# Fitting a nanobody to the helices and loops of a Cx9C protein

A site that mixes hydrophobic side chains, charged groups and exposed backbone poses a chemical problem: a binder must cover the nonpolar surface without stranding polar atoms away from water. The mitochondrial Cx9C motif-containing protein 4, from a yeast, presented such a site to a nanobody.

Target sequence: MSDEINETCKPQACAIQNCLMKNGYNESKCSYYIDELYKCCKKFYESNGSSASSVCCPKFNLLQLKLKQRELGQIDANLIDTKHG

Starting nanobody: QVQLVESGGGSVQAGGSLRLSCAASGSVSDLQAMGWFRQAPGKEREGVAALDTDDGSTYYANSVKGRFTVSLDNAKNTVYLQMNSLKPEDTALYYCAASDILFGIRSLNFRVDYWGQGTQVTVSA

In silico complex, binder last:
């Protein structure tokens, strides 16, 4: 599959789905892969700005909430939007 | 947080129709996919129909194409499943489903972040 910006983080999304299928859609058994996706999506938005999108990532504001809840860091939206603006 | 509440299930004779509804509440503006899964006794849960909440694109399992229609009322945050020409093999517990991401929607094999409680559909021969 392509590494185009619209599908950024696809390997991580695939890994979650493979894990969920093996575990009867029990997310608690797939927490590692979920964290890896959110870390990938963090870098995606840091590189491309808060208005970018990938089918593999939550929307920017939701991703920020997930990062906070899982203690995976935060993105400075004002800084990245100024750089990519 | 998103809550999904299904309604509209019931019993019908083969050839009949039913319309399922799923009202979404909470942080609904972040949802990227909504749709329906079903699970018959002794079978795995399977995707039935889904839609992209942004552009309205719809996707269907081959077994229901031409008979089922999924739609969204944005004003009410309610997704519908119109089921026509029902067959006994459509008998199942139908679940409303929603996702924070879009990946996998075209194959109906996507991460579901929010599930409804399920509504029973029973189709008599």
């Amino acid at each position: 599959m392509s590494d185009e910006i619209n599908e950024t983080c696809k390997p991580q999304a695939c890994a979650i789905q493979n894990c969920l299928m093996k575990n009867g859609y029990n997310e608690s058994k797939c927490s590692y892969y979920i964290d890896e996706l959110y870390k990938c999506c963090k870098k995606f938005y840091e590189s491309n700005g808060s208005s970018a999108s990938s089918v593999c990532c939550p929307k920017f504001n939701l991703l920020q909430l997930k990062l906070k809840q899982r203690e995976l860091g935060q993105i400075d939206a004002n800084l990245i939007d100024t750089k990519h603006g | 947080q998103v809550q999904l509440v299904e309604s509209g299930g019931g019993s019908v004779q083969a050839g009949g129709s039913l319309r399922l509804s799923c009202a979404a509440s909470g942080s609904v503006s972040d949802l990227q996919a909504m749709g329906w899964f079903r699970q018959a006794p002794g079978k795995e849960r399977e995707g039935v129909a889904a839609l992209d909440t942004d552009d309205g694109s719809t996707y269907y399992a081959n077994s229901v194409k031409g008979r089922f229609t999924v739609s969204l009322d944005n004003a009410k945050n309610t997704v519908y499943l119109q089921m026509n020409s029902l067959k006994p093999e459509d008998t199942a517990l139908y679940y409303c489903a929603a996702s924070d991401i879009l990946f996998g929607i075209r194959s109906l094999n996507f991460r579901v972040d929010y599930w409804g409680q399920g509504t029973q559909v029973t189709v008599s021969a």

Target and binder were modeled together, and all binding outcomes were predicted from those structures rather than measured. Numbering is sequential along each chain and follows no antibody scheme.

The target's helices displayed the nonpolar Ile16, Ile34 and Leu37 along with Gln17, Glu27, Tyr38 and Lys66. Its loops supplied Tyr25 and the stretch from Val55 to Lys59. The nanobody approached mainly through its CDR3 loop, with CDR1 alongside. Each candidate was built from, and compared with, the best design so far, called the reference.

## The Val55 loop and neighboring helices

The first candidate carried Leu31→Trp + Leu102→Lys. Binder Leu31 had grazed target Lys59, while Leu102 had rested against target Val55 and shared a backbone hydrogen bond with it. The pair ranked better and entered the reference. Lys102 kept both Val55 contacts, and Trp31 only brushed target Leu62. Elsewhere, binder Phe37 met target Tyr25, Asp54 formed a salt bridge with target Lys59, and Asp100 hydrogen-bonded to target Tyr38, although bonds to target Gln17 were lost. The benefit may have come from this resettling and could not be assigned to either substitution.

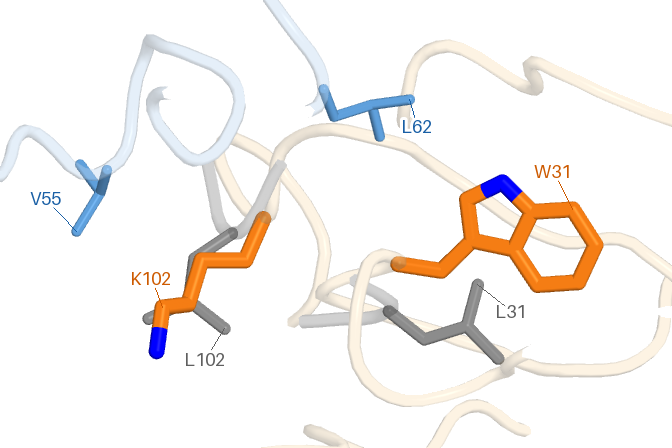
Leu102→Lys + Leu31→Trp near target Val55 and Leu62, with old side chains gray, new ones orange and target residues blue. Here and below, any dashes link polar atoms that lie close in one sampled model; some don't hold up in repeat predictions, and the text doesn't count them.

Next came Lys102→Met + Phe110→Leu + Arg111→Trp. Lys102 had held target Val55, and Phe110 had skimmed target Leu20 and Tyr25. Arg111 had lain against target Ile16 and Ile34, with a salt bridge to Glu27 and a hydrogen bond to Tyr38. This candidate ranked worse. Met102 preserved the Val55 contacts, and Leu110 found no steady partner. Trp111 covered more nonpolar surface and hydrogen-bonded to Glu27, but the salt bridge and Tyr38 bond disappeared, perhaps outweighing the added packing.

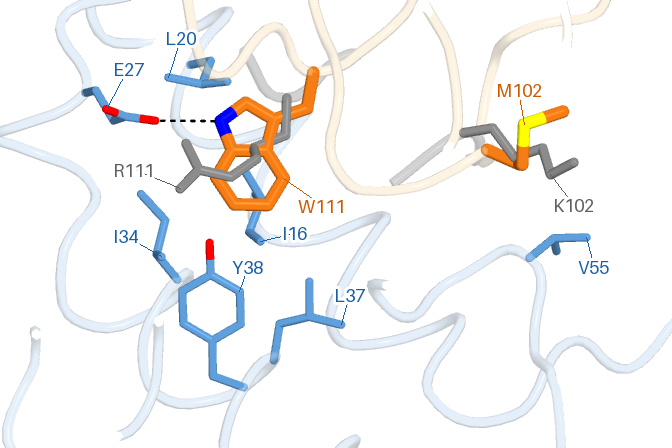
Arg111→Trp + Lys102→Met with target Ile16, Leu20, Glu27, Ile34, Tyr38 and Val55.

Ser29→Ala + Phe103→His + Asp113→Lys altered a serine without steady contacts, a ring seated among target Lys10, Ala13, Cys14, Gln17, Val55 and Cys56, and an aspartate paired with target Lys66. It ranked far worse, and the nanobody could not be placed reliably. A more polar ring and a reversed charge were both plausible causes.

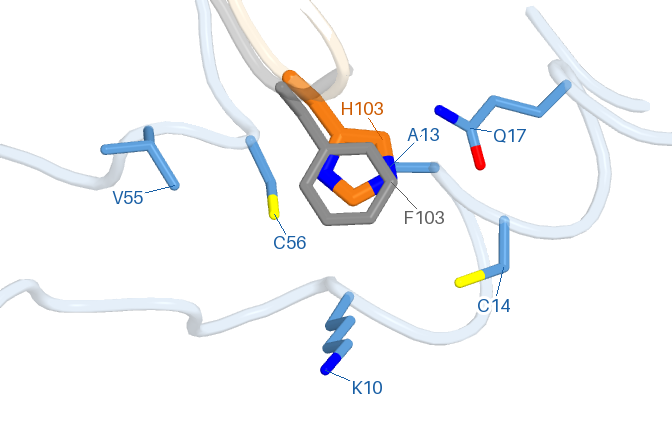
Phe103→His, laid onto the earlier design's pose, among target Lys10, Ala13, Cys14, Gln17, Val55 and Cys56.

## Around target Tyr38 and Tyr25

Arg111→Lys changed only the residue that linked target Glu27 and Tyr38 while lying near the like charge of target Lys66. The lysine ranked better and was carried forward. It retained the Ile16 and Ile34 contacts and the Tyr38 hydrogen bond, and also packed against Tyr38. Both the salt bridge and the close approach to Lys66 vanished, suggesting that better fit and less repulsion were worth more than the ion pair.

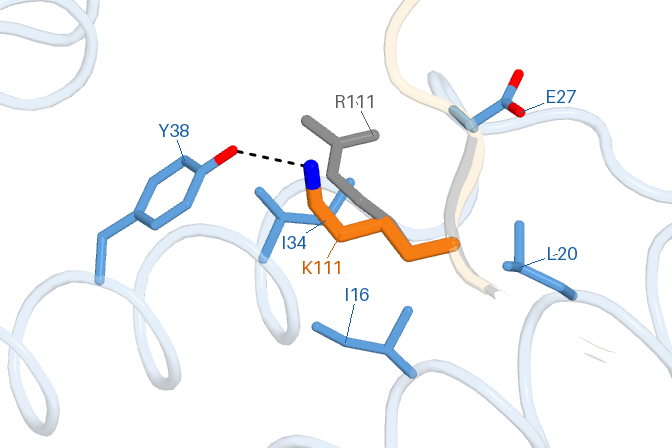
Arg111→Lys beside target Ile16, Leu20, Glu27, Ile34 and Tyr38.

Ile101→Thr replaced a side chain nestled against target Leu37, Cys56, Cys57 and Pro58. The result ranked far worse. Threonine still touched the loop residues but no longer reached Leu37. Being shorter and carrying a hydroxyl, it probably filled this hydrophobic recess poorly.

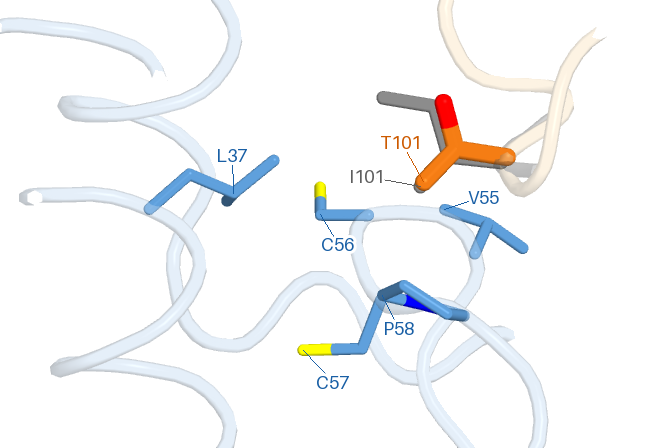
Ile101→Thr with target Leu37 and the stretch from Val55 to Pro58.

Binder Val112 had only glancing contact with target Glu27 before Val112→Ile lengthened it by one carbon. That candidate ranked worse. Isoleucine gained packing against target Tyr25, so the contacts did not explain the decline.

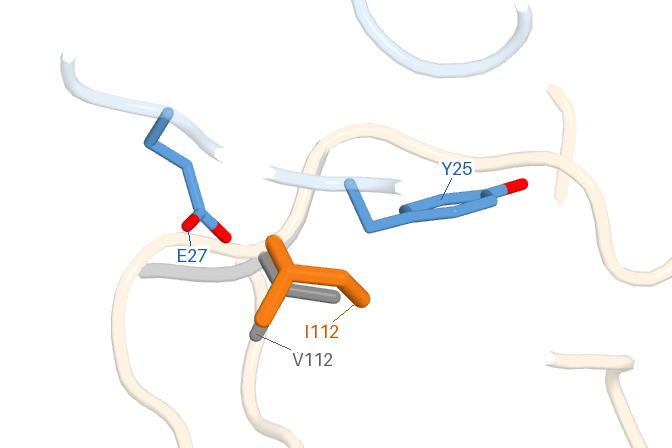
Val112→Ile near target Tyr25 and Glu27.

Asp100→Trp removed a carboxylate from a residue that hydrogen-bonded to target Tyr38 and sat against Pro58 and Leu62. It ranked far worse. Tryptophan touched target Leu62 and Lys66, but Tyr38 lost its bonds to both binder positions 100 and 111, and Ile101 left target Leu37. The bulky ring apparently displaced its neighbors.

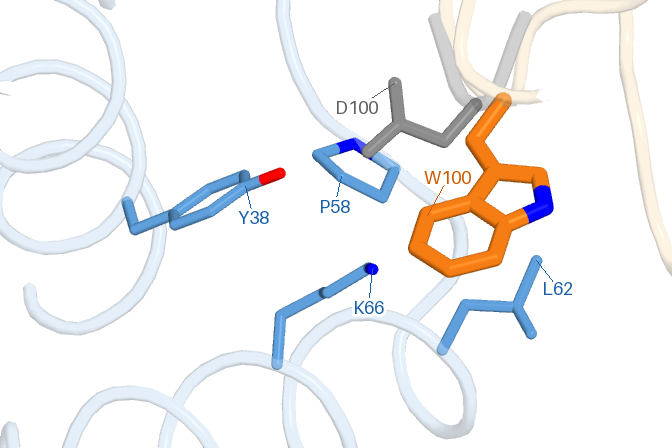
Asp100→Trp among target Tyr38, Pro58, Leu62 and Lys66.

Asp100→Glu + Arg106→Tyr extended the same aspartate and replaced an arginine with no lasting target contact. Together they ranked far worse. Glu100 kept the Tyr38 bond and formed a salt bridge with target Lys66, while Tyr106 remained unengaged. However, binder Asp113 lost its own bridge to Lys66, Ile101 lost Leu37, and Lys111 stopped packing against Tyr38. Preserving charge seemed insufficient when length changed, though Tyr106 may have contributed.

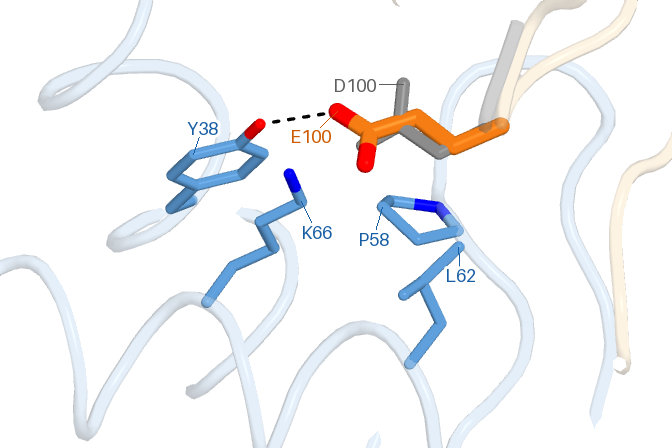
Asp100→Glu among target Tyr38, Pro58, Leu62 and Lys66.

Ile101→Phe + Asn109→Gly + Lys111→Arg changed the isoleucine at target Leu37, the lysine at target Tyr38, and an asparagine contacting target Gln17, Met21 and Tyr25. This combination ranked far worse and yielded no dependable model of the complex. Crowding at 101, added flexibility at 109 and the return of the less favored arginine could each have played a part.

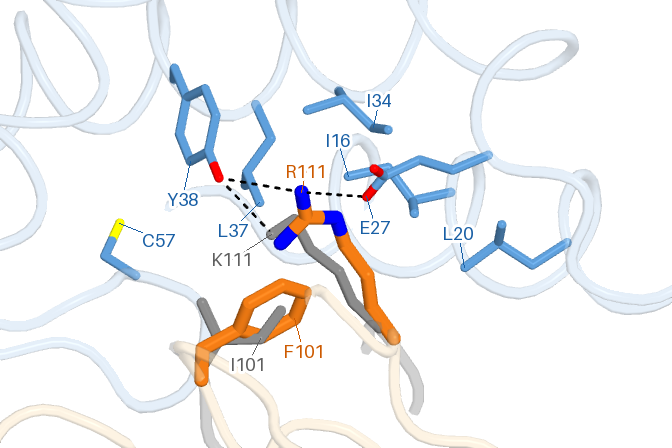
Lys111→Arg + Ile101→Phe with target Ile16, Glu27, Ile34, Leu37, Tyr38 and Cys57.

In Asp30→Ser + Phe103→Leu + Asn109→Tyr, the outgoing aspartate had touched target Lys59, the phenylalanine had covered the patch around target Ala13 and Cys14, and the asparagine had bonded to target Gln17 and Tyr25. The candidate ranked far worse. Leu103 gained a backbone bond to Gln17 but lost Cys14, Tyr109 lost the Tyr25 bond, and Ser30 made only faint contact. Binder Lys111 also shifted from target Ile34 and Tyr38 toward Leu20, so the damage was probably distributed.

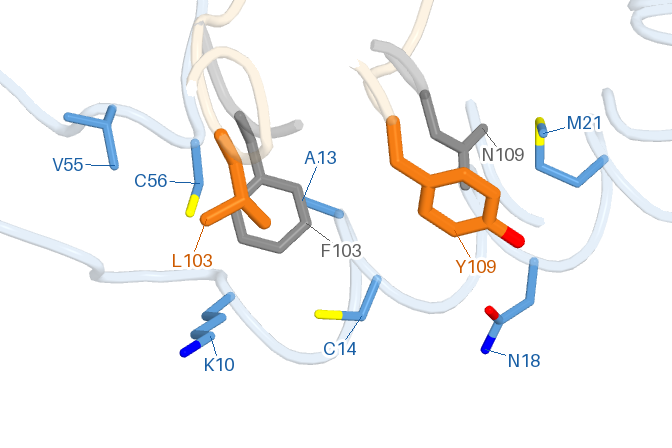
Phe103→Leu + Asn109→Tyr with target Lys10, Ala13, Cys14, Asn18, Met21 and Cys56.

Asp100→Phe returned to the aspartate bonded to target Tyr38, and ranked far worse. The ring lay against target Pro58, Leu62 and Lys66 but could not make that bond. As with tryptophan and glutamate, binder Ile101 lost Leu37, which pointed to limited room at position 100.

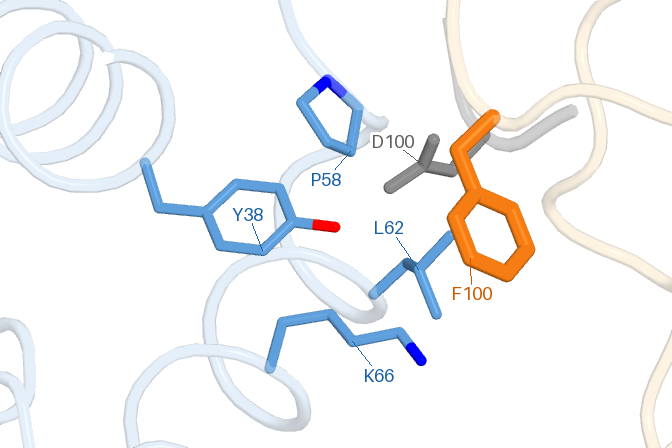
Asp100→Phe among target Tyr38, Pro58, Leu62 and Lys66.

## CDR1 and the far end of CDR3

Trp31→Phe + Asn109→Arg + Asp113→Leu replaced a tryptophan grazing target Leu62, the asparagine at target Gln17, Met21 and Tyr25, and the aspartate paired with target Lys66. It ranked better and became the reference. Arg109 kept the Gln17 and Met21 contacts without the Tyr25 bond, while Phe31 and Leu113 scarcely met the target. Tyr25 instead gained a backbone bond from binder Phe110 and packing from Val112. That rearrangement may have repaid the lost salt bridge, but no single substitution could be credited.

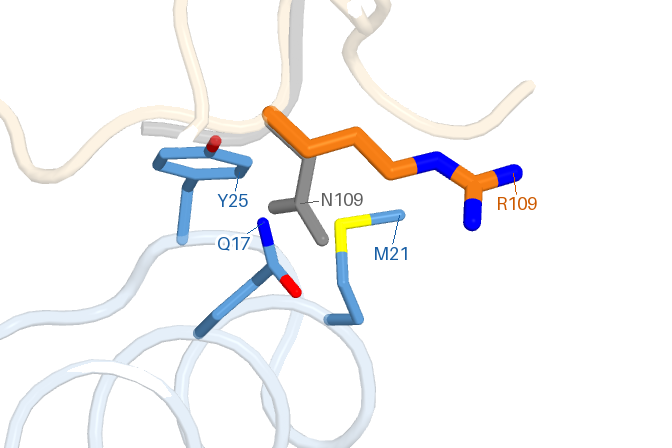
Asn109→Arg beside target Gln17, Met21 and Tyr25.

Gln32→Trp + Val112→His + Leu113→Gln followed. Gln32 had bonded to the backbone of target Cys57 and leaned on Lys59, Val112 had met target Tyr25, and Leu113 had brushed target Tyr38, Leu62 and Lys66. The set ranked far worse. Trp32 and His112 preserved their predecessors' contacts, Trp32 added target Pro58, and Gln113 bonded to Tyr38 and Lys66. Losses elsewhere may have mattered more: binder Phe37, Asp54 and Phe103 gave up contacts with target Tyr25, Lys59 and Gln17, respectively.

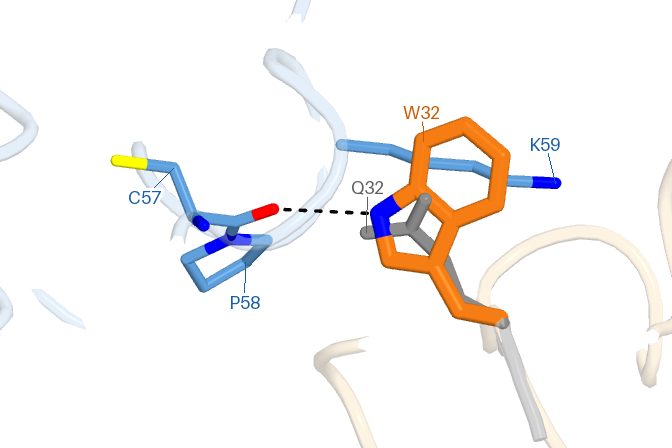
Gln32→Trp beside target Cys57, Pro58 and Lys59.

Lys111→Phe exchanged the residue lying across target Ile16 and Ile34 and bonding to Tyr38. On its own it ranked far worse. Phenylalanine kept both isoleucines and reached target Leu20, but the Tyr38 bond was lost, as was binder Phe110's bond to Tyr25. As with tryptophan earlier, extra hydrophobic contact seemed a poor replacement for a well-placed polar tip.

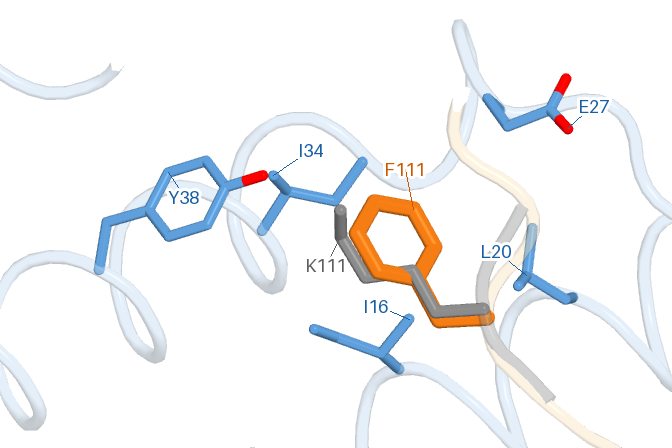
Lys111→Phe beside target Ile16, Leu20, Glu27, Ile34 and Tyr38.

Ser29→Gln + Asp30→Asn involved a serine whose backbone bonded to target Lys59 and an aspartate that skimmed Lys59 and Leu62. The candidate ranked about the same and was not retained. Contacts were unchanged, consistent with a backbone bond that depended little on the side chain.

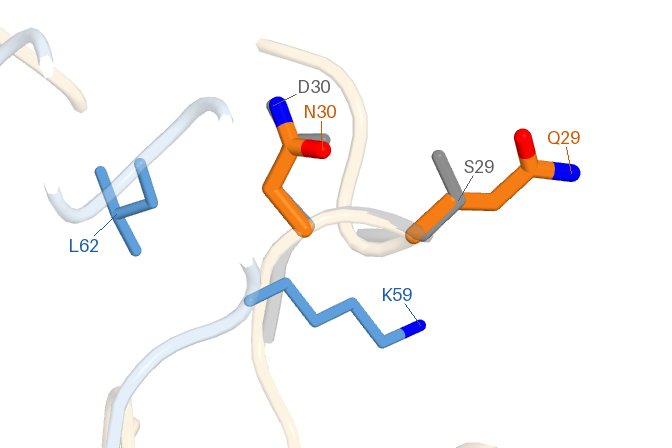
Asp30→Asn + Ser29→Gln near target Lys59 and Leu62.

Leu108→Val shortened a residue at the fringe of target Tyr25. It ranked roughly level, and the reference stood. Valine remained peripheral, and a new backbone bond from binder Arg109 to Tyr25 brought no evident advantage.

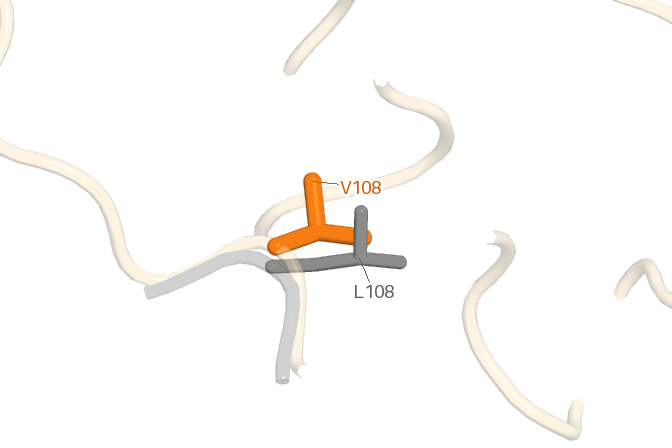
Leu108→Val, with no target residue close enough to be drawn.

Phe31→Leu + Leu113→Pro changed two lightly engaged residues, one near target Lys59 and the other near target Tyr38, Leu62 and Lys66. The pair ranked far worse. Both replacements also made little contact, but binder Phe110 and Val112 lost their hold on target Tyr25, and Phe103 lost target Gln17. Proline restricts the backbone and may have distorted CDR3, although its effect was not isolated.

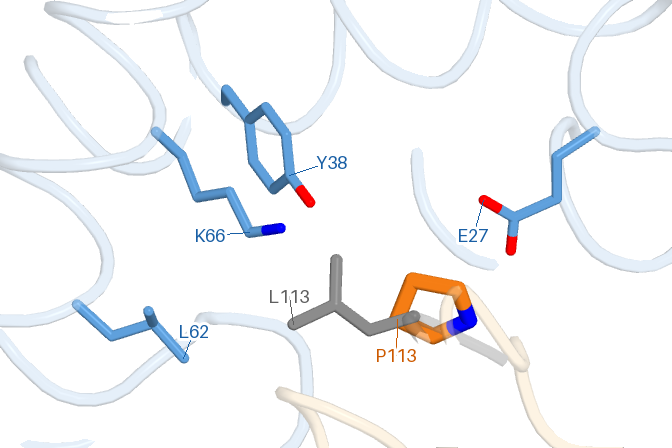
Leu113→Pro near target Glu27, Tyr38, Leu62 and Lys66.

## The patch at target Ala13 and Cys14

Phe103→Leu + Gly104→Phe moved the aromatic ring one position along. Phe103 had covered target Lys10, Ala13, Cys14, Gln17 and Cys56, whereas Gly104 had just reached Gln17. This arrangement ranked worse. Leu103 retained only Cys56 and the backbone bond to target Val55. Phe104 took over Cys14 and Gln17, but binder Arg109 lost its Gln17 contacts. The relocated ring apparently compensated only in part.

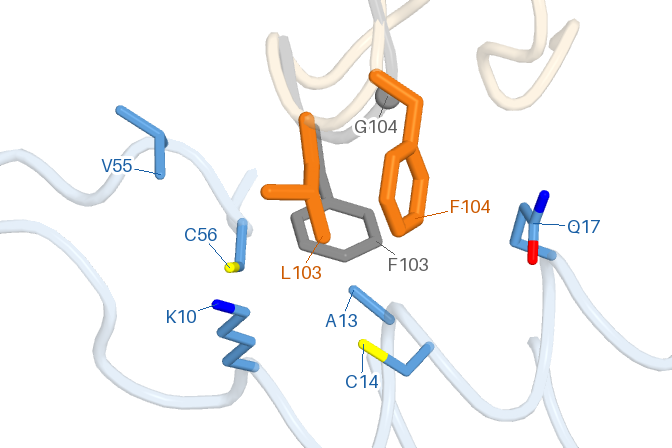
Phe103→Leu + Gly104→Phe among target Lys10, Ala13, Cys14, Gln17, Val55 and Cys56.

## The interface as a whole

The best design carried Leu31→Phe + Leu102→Lys + Asn109→Arg + Arg111→Lys + Asp113→Leu relative to the start. It ranked far better than the starting nanobody, and its interface was predicted with confidence.

Final nanobody: QVQLVESGGGSVQAGGSLRLSCAASGSVSDFQAMGWFRQAPGKEREGVAALDTDDGSTYYANSVKGRFTVSLDNAKNTVYLQMNSLKPEDTALYYCAASDIKFGIRSLRFKVLYWGQGTQVTVSA

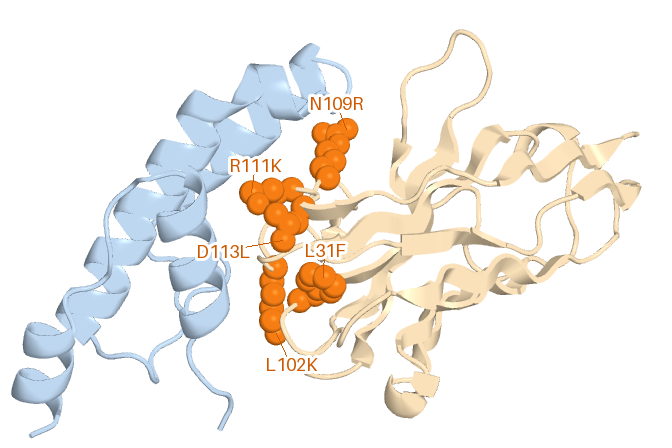
The final complex, with the target pale blue, the binder pale orange and side chains that differ from the start as orange spheres.

The predictions favored a closely fitted CDR3 core: a short aspartate at 100 bonding to target Tyr38, a branched hydrophobic isoleucine at 101 reaching target Leu37, and a lysine at 111 combining nonpolar packing with its own Tyr38 bond. They also favored phenylalanine at 103 over target Ala13 and Cys14, though that position was never changed alone. Backbone bonds from 102 and 103 to target Val55 supported this core, as did Gln32 and Asp54 at target Lys59 and several contacts around target Tyr25.

Binder positions 29, 30 and 108 tolerated modest substitutions when the core was left intact. The predictions disfavored larger residues at 100, a smaller polar one at 101, aromatic rings at 111, isoleucine at 112 and, less certainly, proline at 113. Added packing or salt bridges generally failed to pay when they came at the expense of the core's existing fit.